# Shaping a nanobody against rRNA methyltransferase G

The target is ribosomal RNA small subunit methyltransferase G from Actinomycetota, an enzyme that methylates 16S rRNA. The site spans strands, loops and part of a helix, mixing nonpolar side chains with charged ones.

The target sequence, possibly one domain of the protein: MAVSHSAALSCCRPPDTVSRETALLPSAAFHVKRDPLQQFLDVITDASQRLVADKSPAALAGHVTDARNSLPLLVGETGPLIDVGTGAGFPGVPLLLDRPELSGVLLDSRARRCEHLQEVVDRCDLHDRVEVVNLRVEEYAHGAGREAFGIAVARALAPPPVAIEFCLPLLRRGGVFVIHAGAVDADQLEQAAQALAGTVEQIVPVAGFSQRSQVVIRKQGPTPAQYPRRANAIAREPLVRPAD

The starting nanobody: EVQLQASGGGFVQPGGSLRLSCAASGYTSGINILGWFRQAPGKEREFVSAIGWRGDGRTYYADSVKGRFTISRDNSKNTVYLQMNSLRAEDTATYYCAPGPFVGGRLYPGNESYWGQGTQVTVSS

In silico complex, binder last:
Amino acid sequence: MAVSHSAALSCCRPPDTVSRETALLPSAAFHVKRDPLQQFLDVITDASQRLVADKSPAALAGHVTDARNSLPLLVGETGPLIDVGTGAGFPGVPLLLDRPELSGVLLDSRARRCEHLQEVVDRCDLHDRVEVVNLRVEEYAHGAGREAFGIAVARALAPPPVAIEFCLPLLRRGGVFVIHAGAVDADQLEQAAQALAGTVEQIVPVAGFSQRSQVVIRKQGPTPAQYPRRANAIAREPLVRPAD
Amino acid sequence: EVQLQASGGGFVQPGGSLRLSCAASGYTSGINILGWFRQAPGKEREFVSAIGWRGDGRTYYADSVKGRFTISRDNSKNTVYLQMNSLRAEDTATYYCAPGPFVGGRLYPGNESYWGQGTQVTVSS
């Protein structure tokens, strides 16, 4: 049961927007059928915290497009989905909105981010299928999240071998981790994936960007019990050695 | 990893009561929610109840048990309890506890080996 109190918070209008679309529309009655993606972006724009560097409509649209680049890689994959270190809600929220049959978790270790994410869940009518979890990934992956997910996604979480160590323990066998990465070393990624009972299935260049890729890693078996390790152990003994 | 031990099952007449316990050990800091599900022979697993492990302890119940079952927690003992009142023959099952995620009305328990054997509840005259 959700108890909703409309407190004295009044963010009835974005301070800087006179968009061409809204200038041509009747007042608020025209928006009786809310667009959840626009609701998500409005929550980001209206937030008092700085959730993204650039809140302009063009920059936010770019984040949505970036998230949606993963959709072809997720065809045929089943949930639940987890977005690890989701921050403002990218890439997880656009993906969950575009795949309404999926349930999902938005994981962030920062309490104020999780407050924002809860508002997103409420405003986008996601509360029946999306949970916000305020835990560190290494704790969650040794606890409730261990091998519980069919899909894991992350953006800007950590260098790819570290992101693999954090995210593969969340996947059941046959699950998939999709990471947005810069330039990648395929042998390095495979080495990290194999340590975590997975394998690199695809590396897909992002069109127009020679140094951006999406990497698809498939979970093939049970996670070795030591993983994920604590951050200082990862730093001391990385899964993948730095290049000579 | 989390280890879970369910106990407190038994044989009871219709209308009777039982209290189940789920004791958690290991990486309990990684638990955000604990839940109960049940499975009778030849039937699919059914969600029963869940409680938030952290925060305010929000509770959830399947429609079939609302008003009869009460879930509670004692975090000082790392234990969740399920008080089952007004038991009926259809409540007969093996009861398992599992950590979350609980999303979309379902528990998504990971590797079932973490849950232990469960505890049998039999309601029969």

All structures here are computed, so read every effect on binding as a prediction, not a measurement. Each candidate makes one or more swaps in the parent sequence, the best design up to that point. Numbering is sequential along each chain rather than by an antibody scheme, and residues belong to the nanobody unless marked as the target's.

## The CDR loops across the site

The first candidate, N32E in CDR1, is far less likely to bind, by the model. N32 hydrogen-bonds to target E131 and rests against target V133, whereas the variant has no reliable placement. Glutamate cannot donate that hydrogen bond and would put one negative charge beside another, a plausible cause.

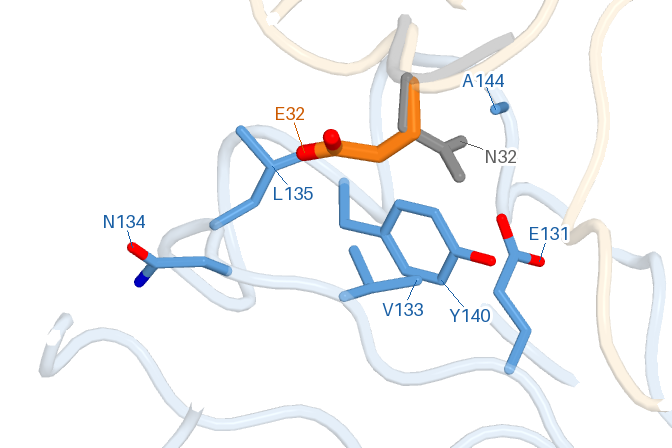
N32E laid onto the parent's pose near target E131 and V133, with the old side chain gray, the new one orange and target residues blue. Only one of the repeated predictions is pictured each time, with dashes for its possible hydrogen bonds; only those that persist from model to model count as bonds in the text.

With G55Y in CDR2, predicted affinity is about unchanged. Glycine has no stable contact, while tyrosine hydrogen-bonds to the backbone of target V132. However, E1 loses its salt bridge to target R146, and N32 its packing against target V133. Gains and losses may cancel, and the swap is not kept.

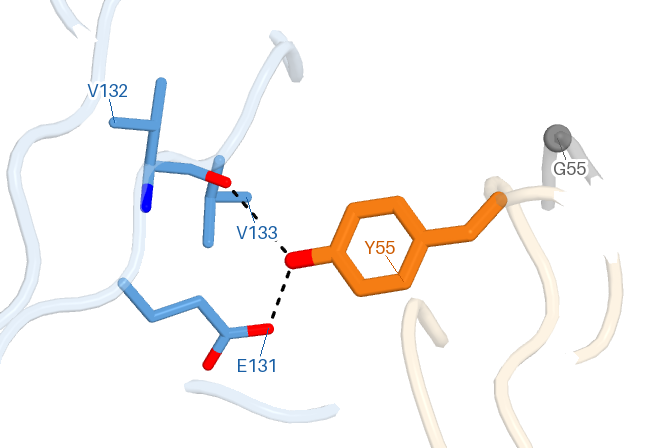
G55Y beside target E131, V132 and V133.

Y108N in CDR3 is predicted to bind much worse. Y108 lies against target P80, a common pairing of aromatic and proline rings. Small, polar asparagine probably cannot replace that surface, and the nanobody's position becomes uncertain.

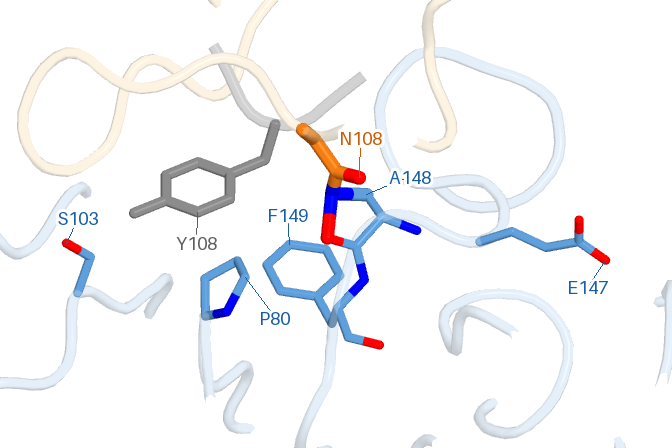
Y108N with target P80, S103 and F149.

Predicted affinity falls with R54V in CDR2. R54 leans on target L135, a reminder that arginine's long stem can serve for packing. Valine may be too short to reach, though the variant has no dependable pose to confirm this.

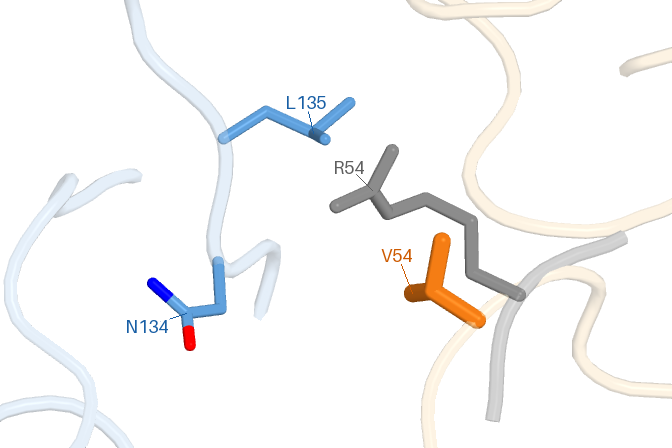
R54V near target N134 and L135.

The candidate S29A/I33R/P99H is computed to be strongly unfavorable. In CDR1, S29 only grazes target L135 and E139, and I33 has no lasting contact. In CDR3, P99 sits against target A144. No convincing complex emerges after the swaps. Losing proline's rigidity or adding a bulky charge could disturb the loops, but the effects cannot be separated.

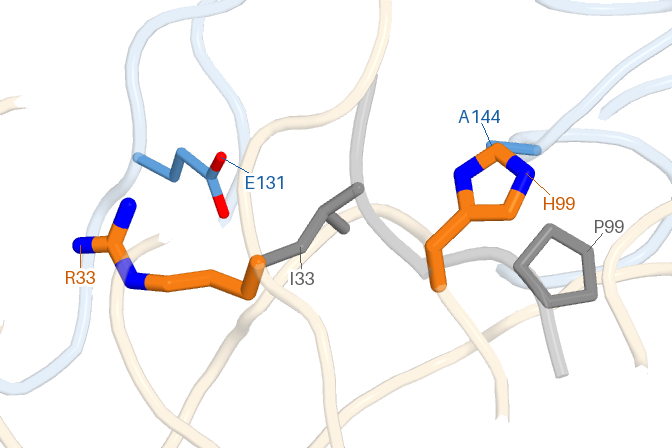
I33R and P99H with target E131 and A144.

## CDR3 and the target's loops

The modelled interface deteriorates sharply with P101A. P101 nestles among target V105, A148 and F149, a nonpolar patch, and the alanine variant cannot be placed reliably. Proline likely contributes both a ring that fills the space and a constraint on the shape of CDR3.

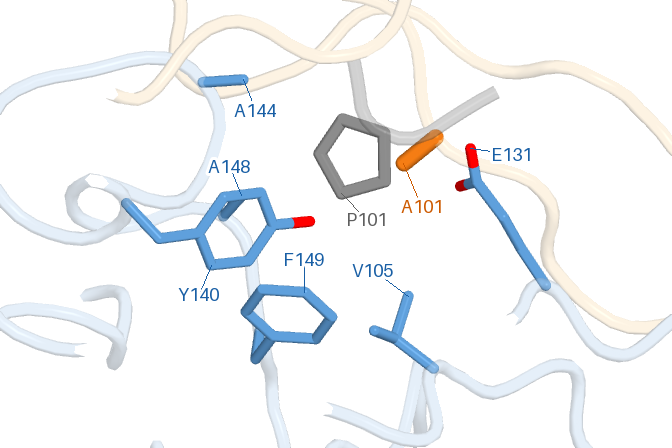
P101A laid onto the parent's pose among target V105, A148 and F149.

Y114V is less likely to bind, by the model. Tyrosine lies along target R146, whereas valine keeps no stable contact. A broad aromatic face seems to suit this arginine better than a short, branched side chain.

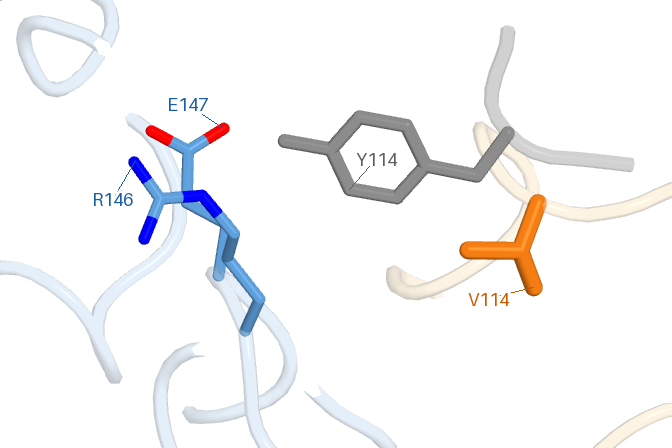
Y114V beside target R146 and E147.

For N32Y/Y108H/G110S, predicted affinity falls. The swaps alter N32's contact with target E131 and V133, Y108's ring against target P80, and a glycine that skims target R146, E147 and A148. The resulting pose is uncertain. Crowding at 32 or 110 and poorer packing at 108 are all possible causes.

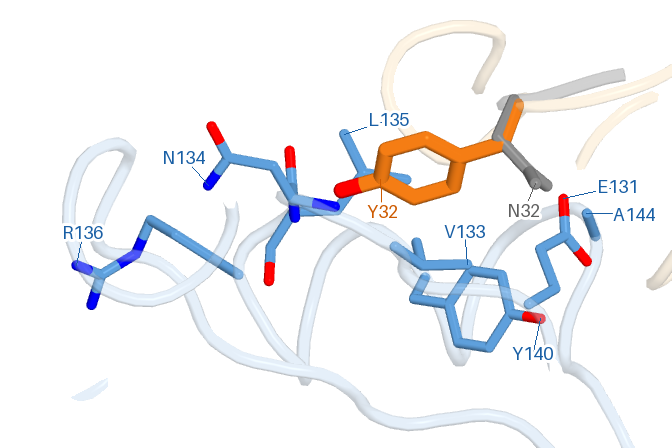
N32Y laid onto the parent's pose near target E131, V133 and L135.

G104E is predicted to bind far worse. G104 makes a backbone-to-backbone hydrogen bond with target D128, and the variant finds no clear binding position. The loop may need glycine's flexibility, or the added carboxylate may repel the target's aspartate.

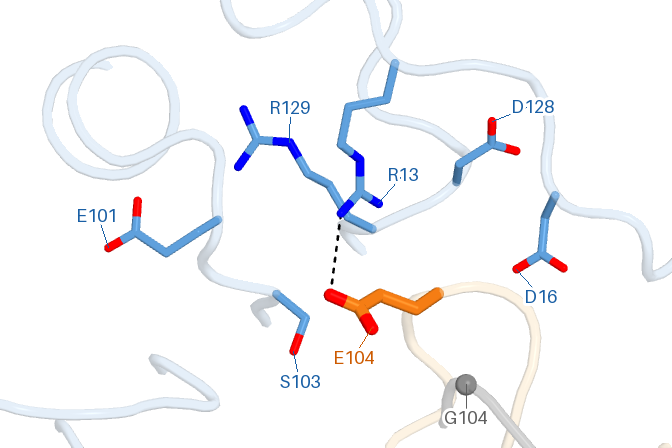
G104E near target S103, D128 and R129.

Combining F102L/Y108E/G110Y is computed to be very unfavorable. In the parent sequence, F102 brushes target E131, Y108 covers target P80, and G110 lies lightly against the target R146 loop. The candidate has no trustworthy pose. Losing the ring at 108 echoes Y108N, although the other swaps may contribute.

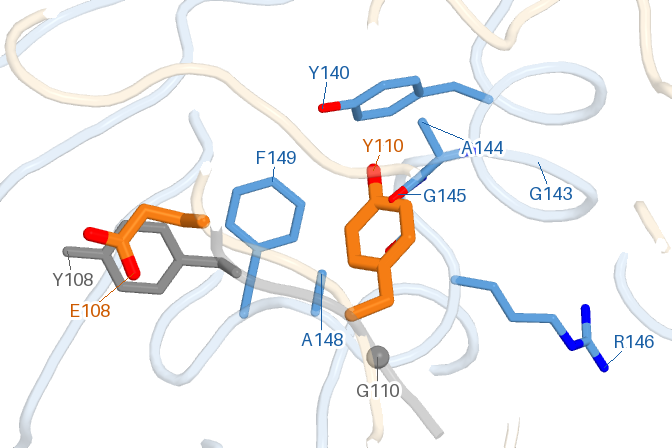
G110Y and Y108E laid onto the parent's pose near target R146, A148 and F149.

## In and around the contact surface

Predicted affinity rises with I33V in CDR1, and this candidate replaces the starting design as the parent sequence. Neither isoleucine nor valine holds a contact with the target. Elsewhere, Y114 gains a hydrogen bond to the backbone of target H142, while E1's salt bridge to target R146 and V103's packing against target V130 disappear. The effect appears indirect: a smaller side chain may let the loops settle differently.

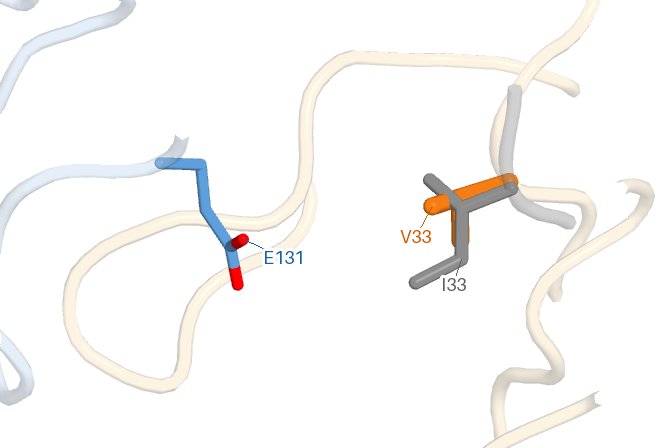
I33V with target E131.

Y108F is predicted to bind worse and is not kept. Phenylalanine still meets target P80 and also touches target S103. E1 regains its salt bridge, V2 makes a backbone hydrogen bond with target H142, and V103 packs against target R129, but Y114 loses its hydrogen bond to target H142. These contacts do not readily explain the decline. Since the swap removes only a hydroxyl, that group seems to matter.

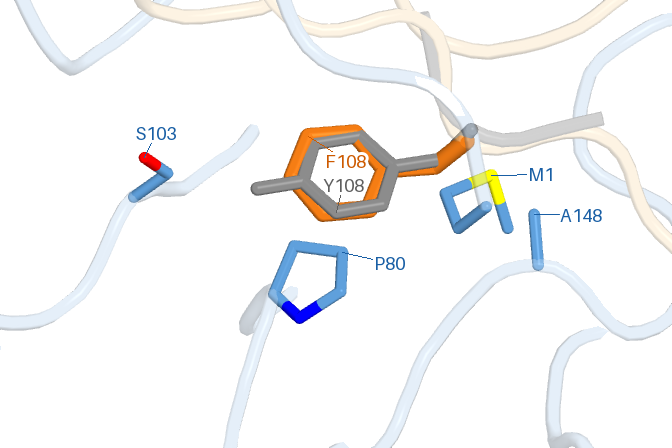
Y108F beside target P80 and S103.

With T59L/P101D/G110F, the modelled interface deteriorates greatly. T59 in CDR2 has no regular target partner, P101 rests against target A148 and F149, and G110 just reaches the target R146 loop. The variant cannot be positioned with confidence. Aspartate on a nonpolar patch is a likely liability, consistent with P101A, but this candidate does not isolate it.

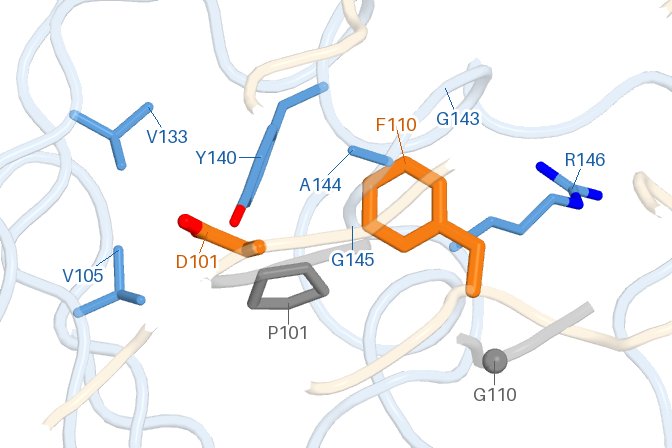
P101D and G110F laid onto the parent's pose near target V105, Y140 and R146.

L34M/G52R/G55Y is more likely to bind, by the model, and all three swaps join I33V in the parent sequence. Positions 34 in CDR1 and 52 in CDR2 make no stable target contact before or after. Y55, unlike glycine, hydrogen-bonds to the backbone of target N134. E1 packs and forms a salt bridge with target R146, and V2 bonds to the backbone of target H142. Meanwhile, N32 loses its packing against target V133, and Y114 its bond to target H142. G55Y alone is neutral in the starting design, so the gain may depend on the accompanying swaps or on V33.

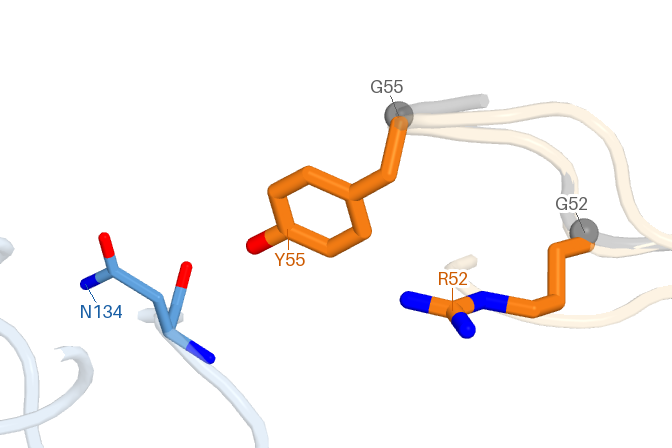
G55Y and G52R with target N134.

L107F in CDR3 is computed to be favorable and is carried forward. Neither side chain engages the target steadily. Nearby, P99 gains packing against target G143, and N111 both packs and forms a backbone hydrogen bond with target R146. Framework residues E1 and V2 release target R146 and H142. The larger ring may support a CDR3 shape that fits this stretch more closely.

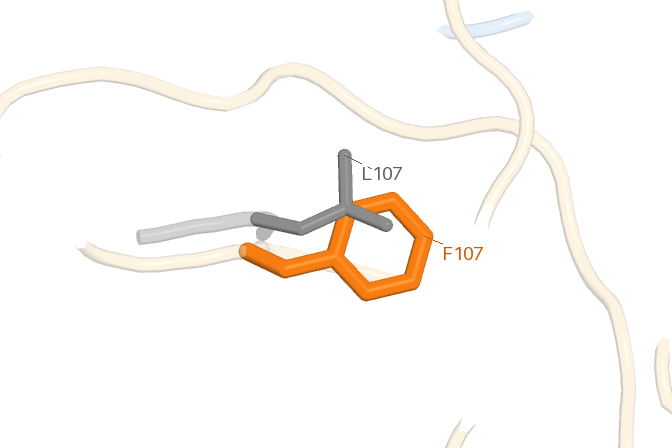
L107F, with no target residue close enough to be drawn.

## The whole interface

The best design carries I33V/L34M/G52R/G55Y/L107F and is predicted to bind far better than the start.

Its sequence: EVQLQASGGGFVQPGGSLRLSCAASGYTSGINVMGWFRQAPGKEREFVSAIRWRYDGRTYYADSVKGRFTISRDNSKNTVYLQMNSLRAEDTATYYCAPGPFVGGRFYPGNESYWGQGTQVTVSS

In its confidently modelled complex, R52 forms a salt bridge with target E131, a contact not seen when that swap first enters. S29 hydrogen-bonds to target E139, and Y114 again bonds to the backbone of target H142.

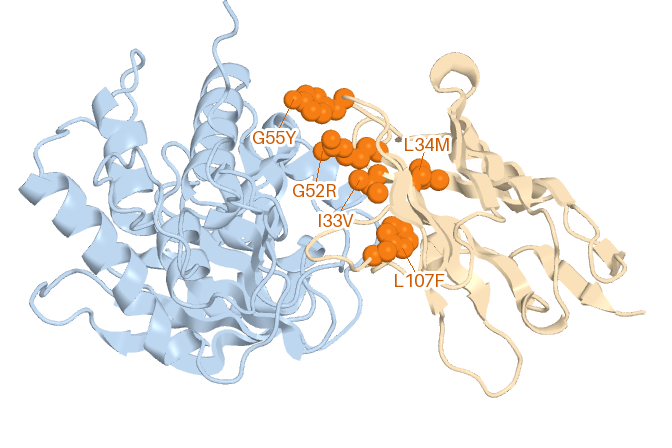
The final complex, with the target pale blue, the nanobody pale orange and side chains that differ from the start as orange spheres.

The predictions favor an interface carried largely by CDR3. That means proline at 101 against target A148 and F149, tyrosine at 108 against target P80, and tyrosine at 114 beside target H142. P99, V103 and N111 extend this surface, while Y27, S29 and G30 in CDR1 meet target H142, E139 and A144. Predicted gains come from around these contacts: a smaller nonpolar residue at 33, an aromatic one at 107, and M34, R52 and Y55 as a group.

The predictions also favor keeping asparagine at 32, a long side chain at 54 and glycine at 104. They argue against placing acidic residues near target E131 or D128, shrinking the rings at 101, 108 or 114, and even removing the hydroxyl of Y108.